# Mutations in a nanobody against an Acholeplasma Smr domain-containing protein

The starting design was a 120-residue nanobody (VHH) modelled against an Smr domain-containing protein from Acholeplasma. Its CDR1 and CDR2 loops lay mainly against a helix of the target, while CDR3 ran along the N-terminal strand. Binding was never measured, and all structures and outcomes described here were computed.

Target sequence: MIRVIDVHDMDLFESTKLIRSLIEEKSKGILVIIHGYGSTSNQFKKLTEIRNIGRSRVKKGQLVISISGPELNDPLHRIKFTSDELSKLNSYIVNSGVTIMKK

Starting nanobody: QVQLVESGGGVVQPGRSLRLSCAASGFISGIIKIGWYRQAPGKQRELVASILPRVGLTNYADSVKGRFTISRDNSKNTMYLQMNSLKPEDTAVYYCATRVYGDEDAGYYWGQGTQVTVSS

Computed backbone of the complex, before any changes:
């Protein structure tokens, strides 16, 4: 199951609270977080913190992988996804304002 | 798809109260943020209040803090905006709006709006 969640116009506190809650839910699948690239200092802090949350939750074993859209081009990242998942995720490769998290 | 129906608008004197309702139907389990926006004539639409249902987090515009309260009745899938101490500058069309998760794109849904007019 792929869920696309747009937080680009939410503040840092709202965004991080929501994302942590979604990671902690029992449901499996992929979260595609649309947060923006960071054209302002506030958006850059949001991008950075979402990426940090992803890395931390991978280390804790709550996520299989957490990557930016462009990082899906790396063959070593692509092997973490099924063919059906990749067919739905490939369009995000051009979007640096996206983080892909697999639970 | 989410459908949103606002109600509760009207004409009131300054200092009075109104309660707006937003009834949600359809794919309501996918709602990640729901709230109220308003647009006065000649002005840009602005956020008034919102809630993230999964975490219970509320947010308010500075201009309404302490006067407006957002709340939910989960049994009726209805969100409310209690508007106290109304001022003429609160005059606007009030819209309920929601953000849902989707499988290809994030979903955005808006109600039709309800007019609130505060005048003597």
């Amino acid at each position: 199951m792929i869920r696309v969640i747009d937080v680009h116009d939410m503040d840092l506190f709202e965004s991080t609270k929501l994302i942590r809650s979604l990671i902690e839910e029992k449901s499996k699948g992929i979260l595609v977080i649309i947060h923006g690239y960071g054209s302002t200092s506030n958006q850059f802090k949001k991008l950075t913190e979402i990426r940090n949350i992803g890395r931390s939750r991978v280390k804790k074993g709550q996520l299989v992988i957490s990557i930016s859209g462009p990082e899906l081009n790396d063959p070593l990242h692509r092997i973490k996804f099924t063919s059906d998942e990749l067919s739905k995720l490939n369009s995000y490769i051009v979007n640096s304002g996206v983080t892909i998290m697999k639970k | 798809q989410v459908q949103l129906v606002e109600s509760g608008g009207g004409v009131v004197q300054p200092g009075r109260s109104l309660r707006l309702s937003c009834a949600a139907s359809g794919f309501i389990s996918g709602i990640i943020k729901i709230g109220w926006y308003r647009q006065a004539p000649g002005k840009q639409r602005e956020l008034v209040a919102s809630i993230l249902p999964r975490v219970g987090l509320t947010n308010y515009a500075d201009s309404v803090k302490g006067r407006f309260t957002i709340s939910r009745d989960n049994s009726k899938n209805t969100m409310y905006l209690q508007m106290n101490s109304l001022k003429p500058e609160d005059t606007a069309v009030y819209y309920c709006a929601t953000r849902v998760y989707g499988d290809e794109d994030a979903g955005y849904y808006w109600g039709q709006g309800t007019q609130v007019t505060v005048s003597s």

Residues are numbered sequentially along each chain, not by an antibody scheme. Target E14 formed a salt bridge with binder K33, hydrogen-bonded to binder N59 and lay against binder L52 and L57. Further along the helix, binder R54 paired with target E25. In CDR3, G102 made a backbone hydrogen bond with target V4, R99 and Y108 engaged target D6, and R99 also paired with target D9. Each trial mutated the template, meaning the best design so far.

## Trial 1: K33R and L52K

Together, K33R and L52K sharply lowered predicted affinity. In the template, K33 paired with target E14, and L52 rested on target M10 and E14. The variant could not be placed reliably, so its contacts were unknown. Crowding two positive charges beside a methionine may have been unfavorable, but the mutations were not separated.

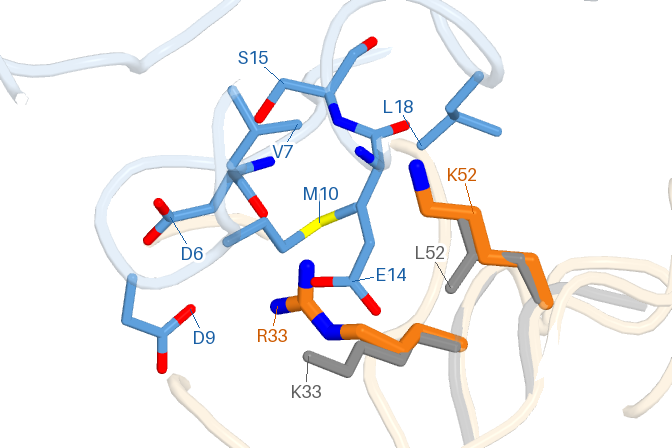
K33R and L52K laid onto the template's pose near target M10, E14 and L18, with old side chains in gray, new ones in orange and target residues in blue. Only one of the repeated predictions is pictured each time, with dashes for its possible hydrogen bonds; the text goes by what most predictions agree on, which may be fewer bonds.

## Trial 2: K33Y

In the K33Y variant, predicted recognition of the target was far poorer. No dependable binding pose emerged. Tyrosine cannot reproduce the lysine's salt bridge to target E14, and its ring may have fitted badly beside target M10.

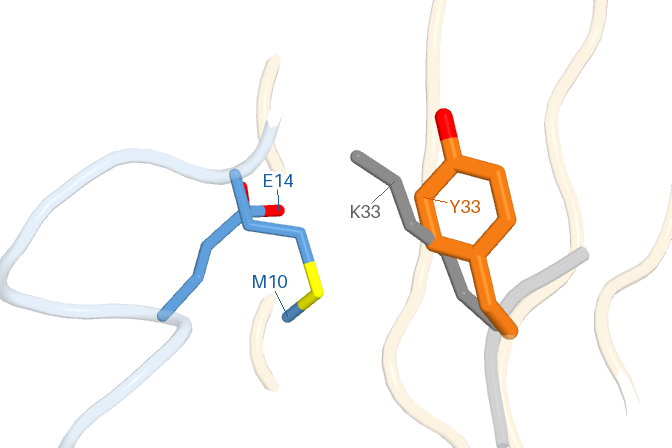
K33Y laid onto the template's pose beside target M10 and E14.

## Trial 3: K33Y, L52R and A106W

Combining K33Y, L52R and A106W gave a large predicted regression from the template. The original residues had contacted target M10, E14 and, for A106, D6, whereas the variant had no well-defined pose. K33Y alone had already caused a large loss, and the other mutations did not rescue it.

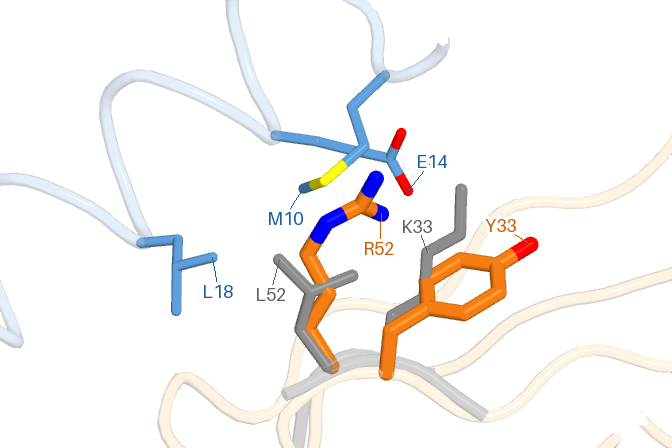
L52R and K33Y superimposed on the template's pose, with target M10, E14 and L18.

## Trial 4: R99V, Y101W and D103Y

R99V, Y101W and D103Y left predicted affinity about the same. V99 gave up the arginine's salt bridge to target D9 and its hydrogen bond to the backbone of target D6. W101 lay against target R3 as tyrosine had, and Y103 rested on target I2 and K88, where aspartate had only grazed the strand. Added packing may have offset the lost polar contacts. The starting design remained the template.

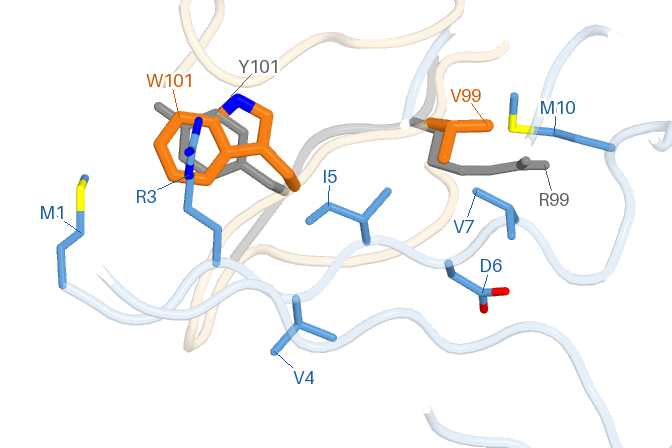
Y101W and R99V with target R3, D6 and M10.

## Trial 5: L52T, Y101W and Y108R

With L52T, Y101W and Y108R, modelled recognition was poorer. T52 exchanged leucine's packing against target M10 and E14 for a hydrogen bond to E14, and W101 reached target I5 as well as R3. R108 lost the tyrosine's hold on target D6 and only brushed target D9. Binder K33 also lost contact with M10, so reduced cover of that methionine was one possible cause.

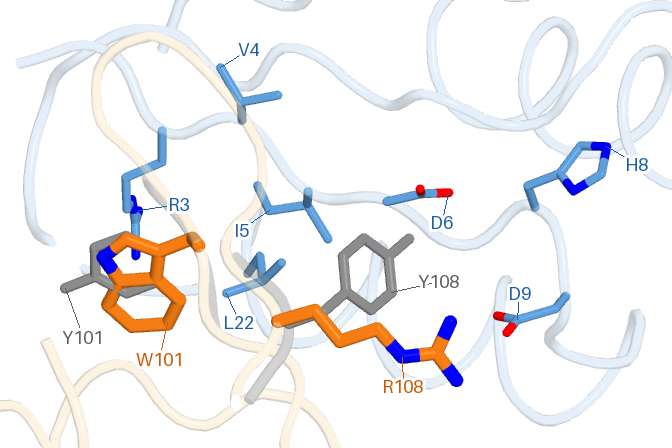
Y101W and Y108R with target R3, I5, D6 and D9.

## Trial 6: R54S and D105E

R54S with D105E was computed to be a large step down from the template. R54 had lain against target L22 and paired with target E25, while D105 had only skimmed target V4. The variant's pose was uncertain. Serine is short and uncharged, making R54S the likelier cause, although it was not tested alone.

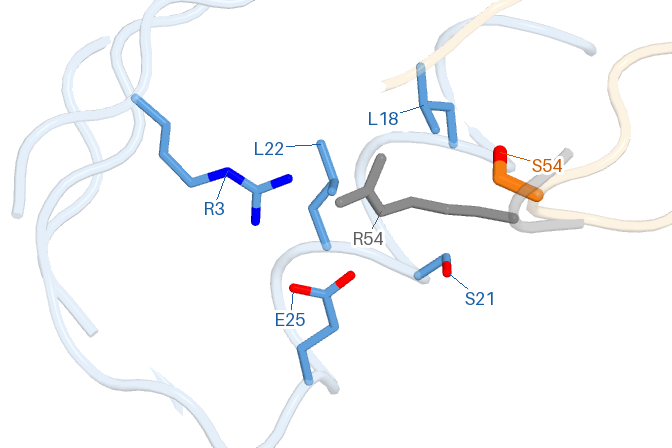
R54S with target R3, L22 and E25.

## Trial 7: R99K

R99K raised predicted affinity. Lysine kept the salt bridge to target D9 and the hydrogen bond to the backbone of target D6, but its packing shifted from D6 to target M10. The slimmer side chain may have suited this loop better while supplying the same charge. The gain came despite lost contacts between binder I32 and target I5, and between binder K33 and target M10. This variant became the template.

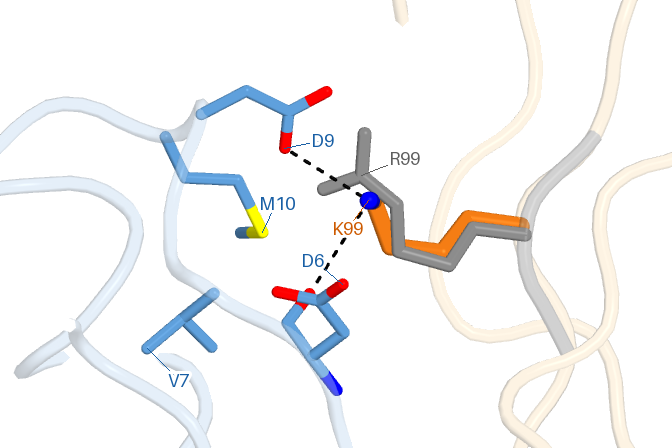
R99K with target D6, D9 and M10.

## Trial 8: Y101W and D105E

In the variant with Y101W and D105E, predicted recognition was better. W101 lay against target R3 as tyrosine had, and E105 just reached target V4, where aspartate had made no consistent contact. The broader indole ring may have offered the arginine a better surface, but the contacts changed little and did not show which mutation mattered. Both were carried forward.

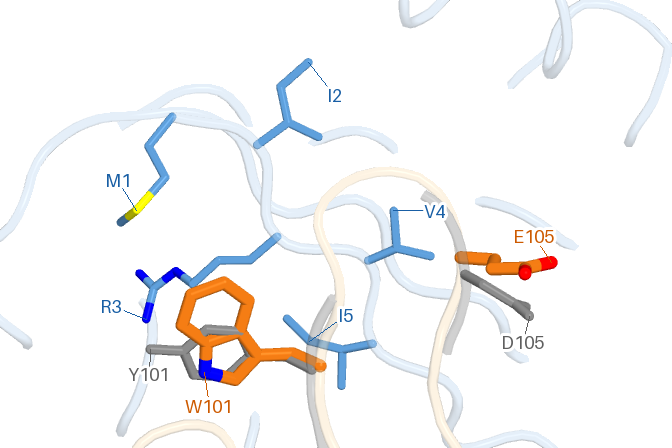
Y101W and D105E with target M1, R3 and V4.

## Trial 9: I32V and G102R

I32V with G102R was a predicted regression from the template. V32 still touched target L18, R102 kept the backbone hydrogen bond to target V4, and binder W101 gained contacts with target M1 and I5. These contacts did not explain the loss. One possibility was that CDR3 needed the backbone freedom of glycine.

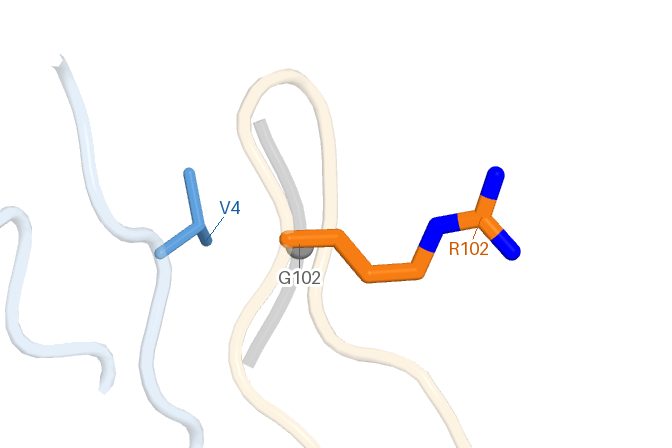
G102R beside target V4.

## Trial 10: K33R

On its own, K33R lowered predicted affinity. Arginine retained the salt bridge to target E14 and added packing against target M10, while binder V55 lost contact with target K17. Charge alone therefore seemed insufficient, and the bulkier guanidinium group may have shifted how the loops sat on the helix.

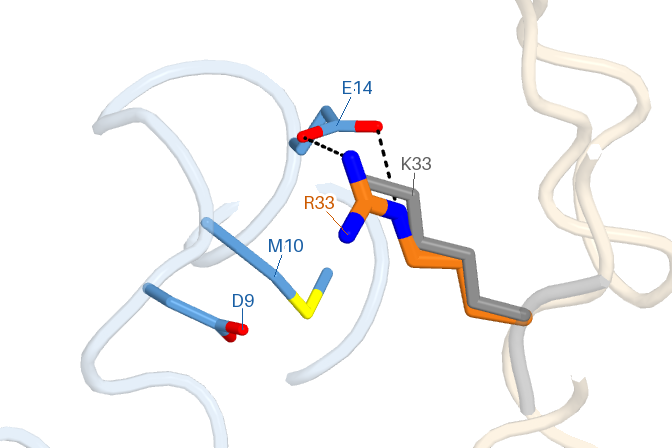
K33R with target D9, M10 and E14.

## Trial 11: W101E and E104F

With W101E and E104F, computed recognition was poorer. E101 replaced the ring's packing against target R3 with a salt bridge and also touched target I5. F104 lost the glutamate's light contacts with target V4 and Y92, and binder Y108 moved from target D6 to D9. An ion pair, which costs both partners some hydration, may have been worth less here than an aromatic surface, although E104F could also have contributed.

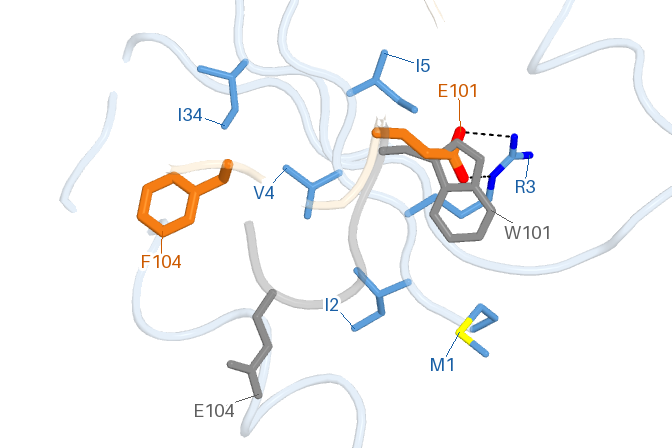
W101E and E104F with target R3, V4 and I5.

## Trial 12: V55Y and K99W

V55Y with K99W fell far below the template in predicted binding. V55 had rested on target K17, and K99 had engaged target D6, D9 and M10. No reliable pose was obtained. Tryptophan cannot form the salt bridge to D9, and either new ring might have crowded the interface.

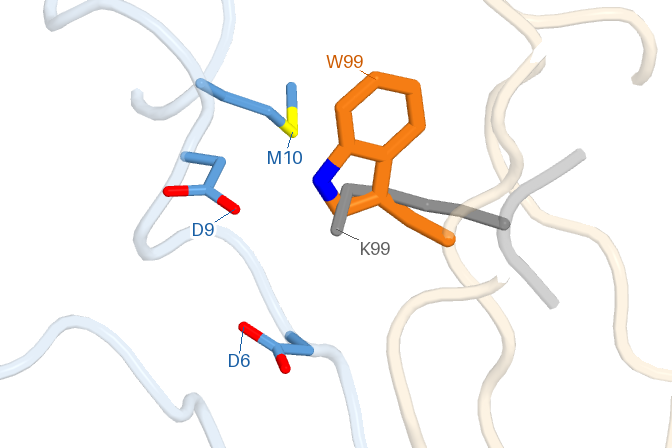
K99W with target D6, D9 and M10.

## Trial 13: L52F, R54L and G102L

L52F, R54L and G102L greatly reduced predicted affinity. They enlarged the residue facing target M10 and E14, removed the charge paired with target E25, and replaced the glycine bonded to target V4. Any of these could have mattered, and the modelled complex was too uncertain to reveal new contacts.

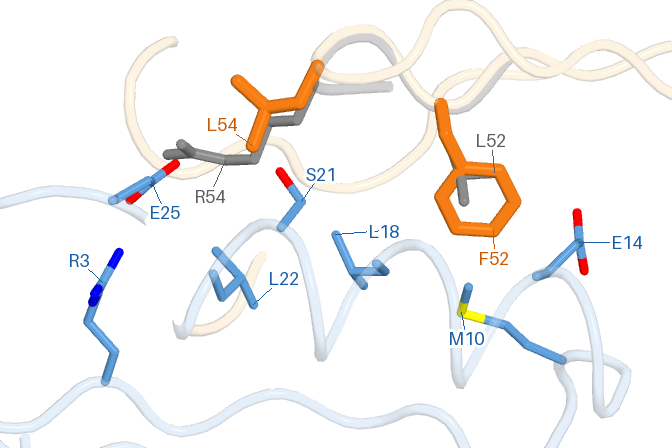
R54L and L52F laid onto the template's pose, with target M10, E14, L22 and E25.

## Trial 14: K99Q and Y108K

In the variant with K99Q and Y108K, predicted recognition was poorer. Q99 kept the hydrogen bond to the backbone of target D6 but lost target D9 and M10. K108 made no lasting contact in place of the tyrosine's bond to D6, and binder L52 also left M10. The result was consistent with a preference for lysine at position 99, without isolating it.

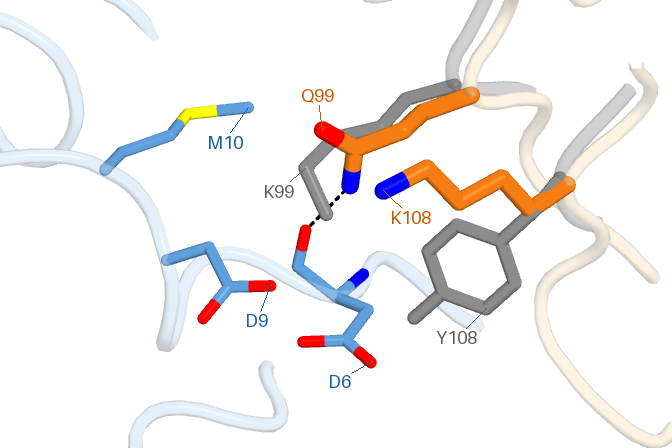
K99Q and Y108K with target D6, D9 and M10.

## Trial 15: R54K, D103E and Y108R

R54K, D103E and Y108R gave a predicted improvement on the template. K54 kept the salt bridge to target E25 and the contact with target L22, added packing against target S21 and E25, and no longer sat close to the positive charge of target R3. E103 remained peripheral, and R108 traded the bond to target D6 for a glancing contact with target D9. Binder W101 and A106 gained target M1 and V4, respectively. A closer fit and less repulsion at position 54 offered a plausible but unproven explanation. All three mutations entered the template.

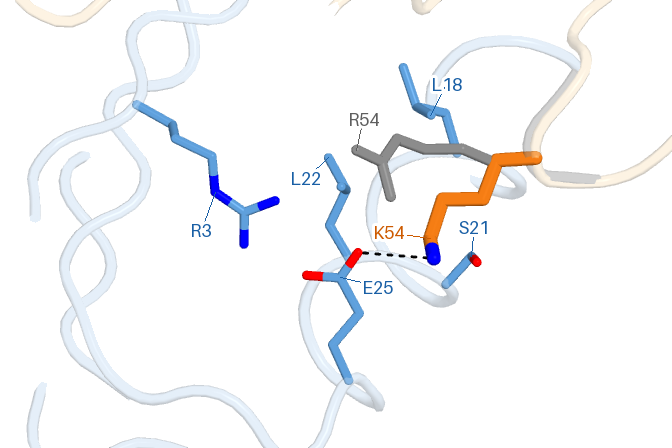
R54K with target R3, S21, L22 and E25.

## Trial 16: K54H and E105W

K54H and E105W lowered predicted affinity. H54 lay against target L18 and L22 but lost target S21 and E25, while W105, like glutamate, only skimmed target V4. Histidine is shorter than lysine and mostly neutral, so the missing salt bridge was the likelier cause.

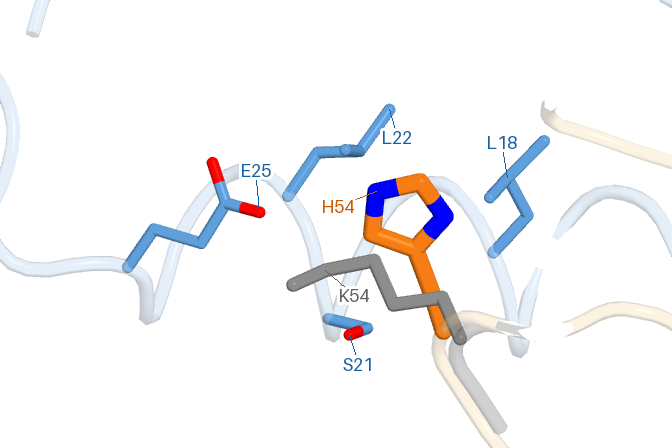
K54H with target L18, S21, L22 and E25.

## Trial 17: I32V, V55F and E104D

With I32V, V55F and E104D, modelled recognition was far poorer. F55 extended beyond target K17 onto L18 and S21, while V32 lost L18 and D104 lost its light contacts with target V4 and Y92. Binder K54 also stopped packing against target S21, L22 and E25. The phenyl ring may have displaced its neighbors from the helix, though the two shortened side chains could have shared in the loss. The template was retained.

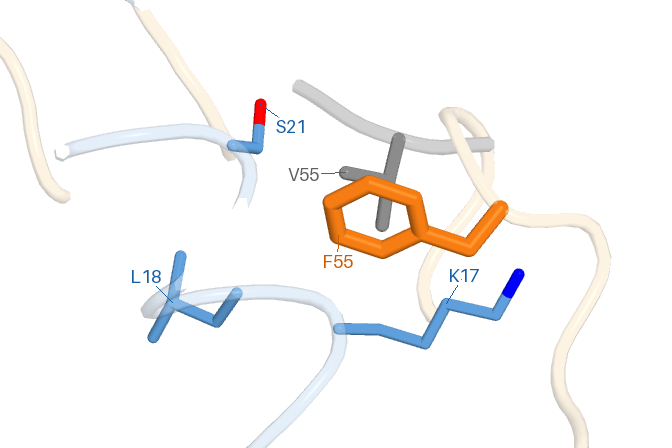
V55F with target K17, L18 and S21.

## Final design: R54K, R99K, Y101W, D103E, D105E and Y108R

The best design was the variant from trial 15, which included the mutations from trials 7 and 8. Its predicted binding was far better than that of the starting design, and its interface was modelled with confidence.

Final nanobody: QVQLVESGGGVVQPGRSLRLSCAASGFISGIIKIGWYRQAPGKQRELVASILPKVGLTNYADSVKGRFTISRDNSKNTMYLQMNSLKPEDTAVYYCATKVWGEEEAGRYWGQGTQVTVSS

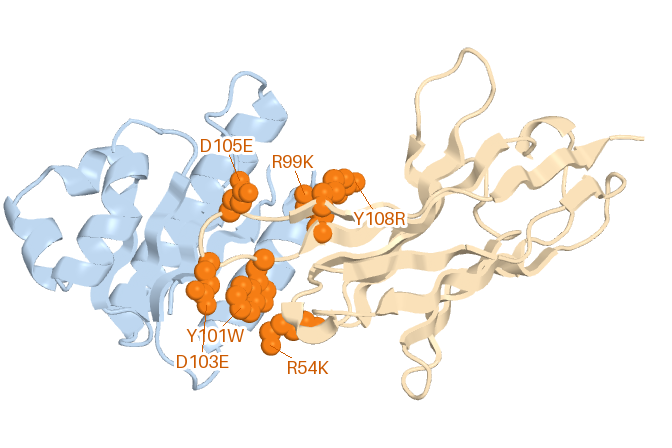
The whole final complex, with the target in pale blue, the binder in pale orange and side chains that differ from the start as orange spheres.

## What the predictions favored

The predictions favored lysines at binder positions 33, 54 and 99, paired with target E14, E25 and D9, respectively. Each also laid its aliphatic chain against target M10 or L22. Lysine outperformed arginine in single mutations at positions 33 and 99, and as part of a combination at 54.

Around these pairs, the favored design kept aliphatic residues at binder positions 32, 52, 55 and 57 against the target helix, with binder N59 hydrogen-bonded to target E14. Along the strand, it placed an aromatic ring at 101 against target R3 and a glycine at 102 bonded to the backbone of target V4. Binder positions 103 to 105 stayed peripheral, and the tyrosine at 108 was dispensable in one combination.

The predictions argued against aromatic rings at binder positions 33, 52, 55 and 99, polar or charged residues at 52, loss of positive charge at 54, and replacement of G102, although most of this evidence came from combined mutations. Overall, they favored slender positive side chains reaching the target's acidic residues, surrounded by hydrophobic side chains small enough to leave those pairs in place.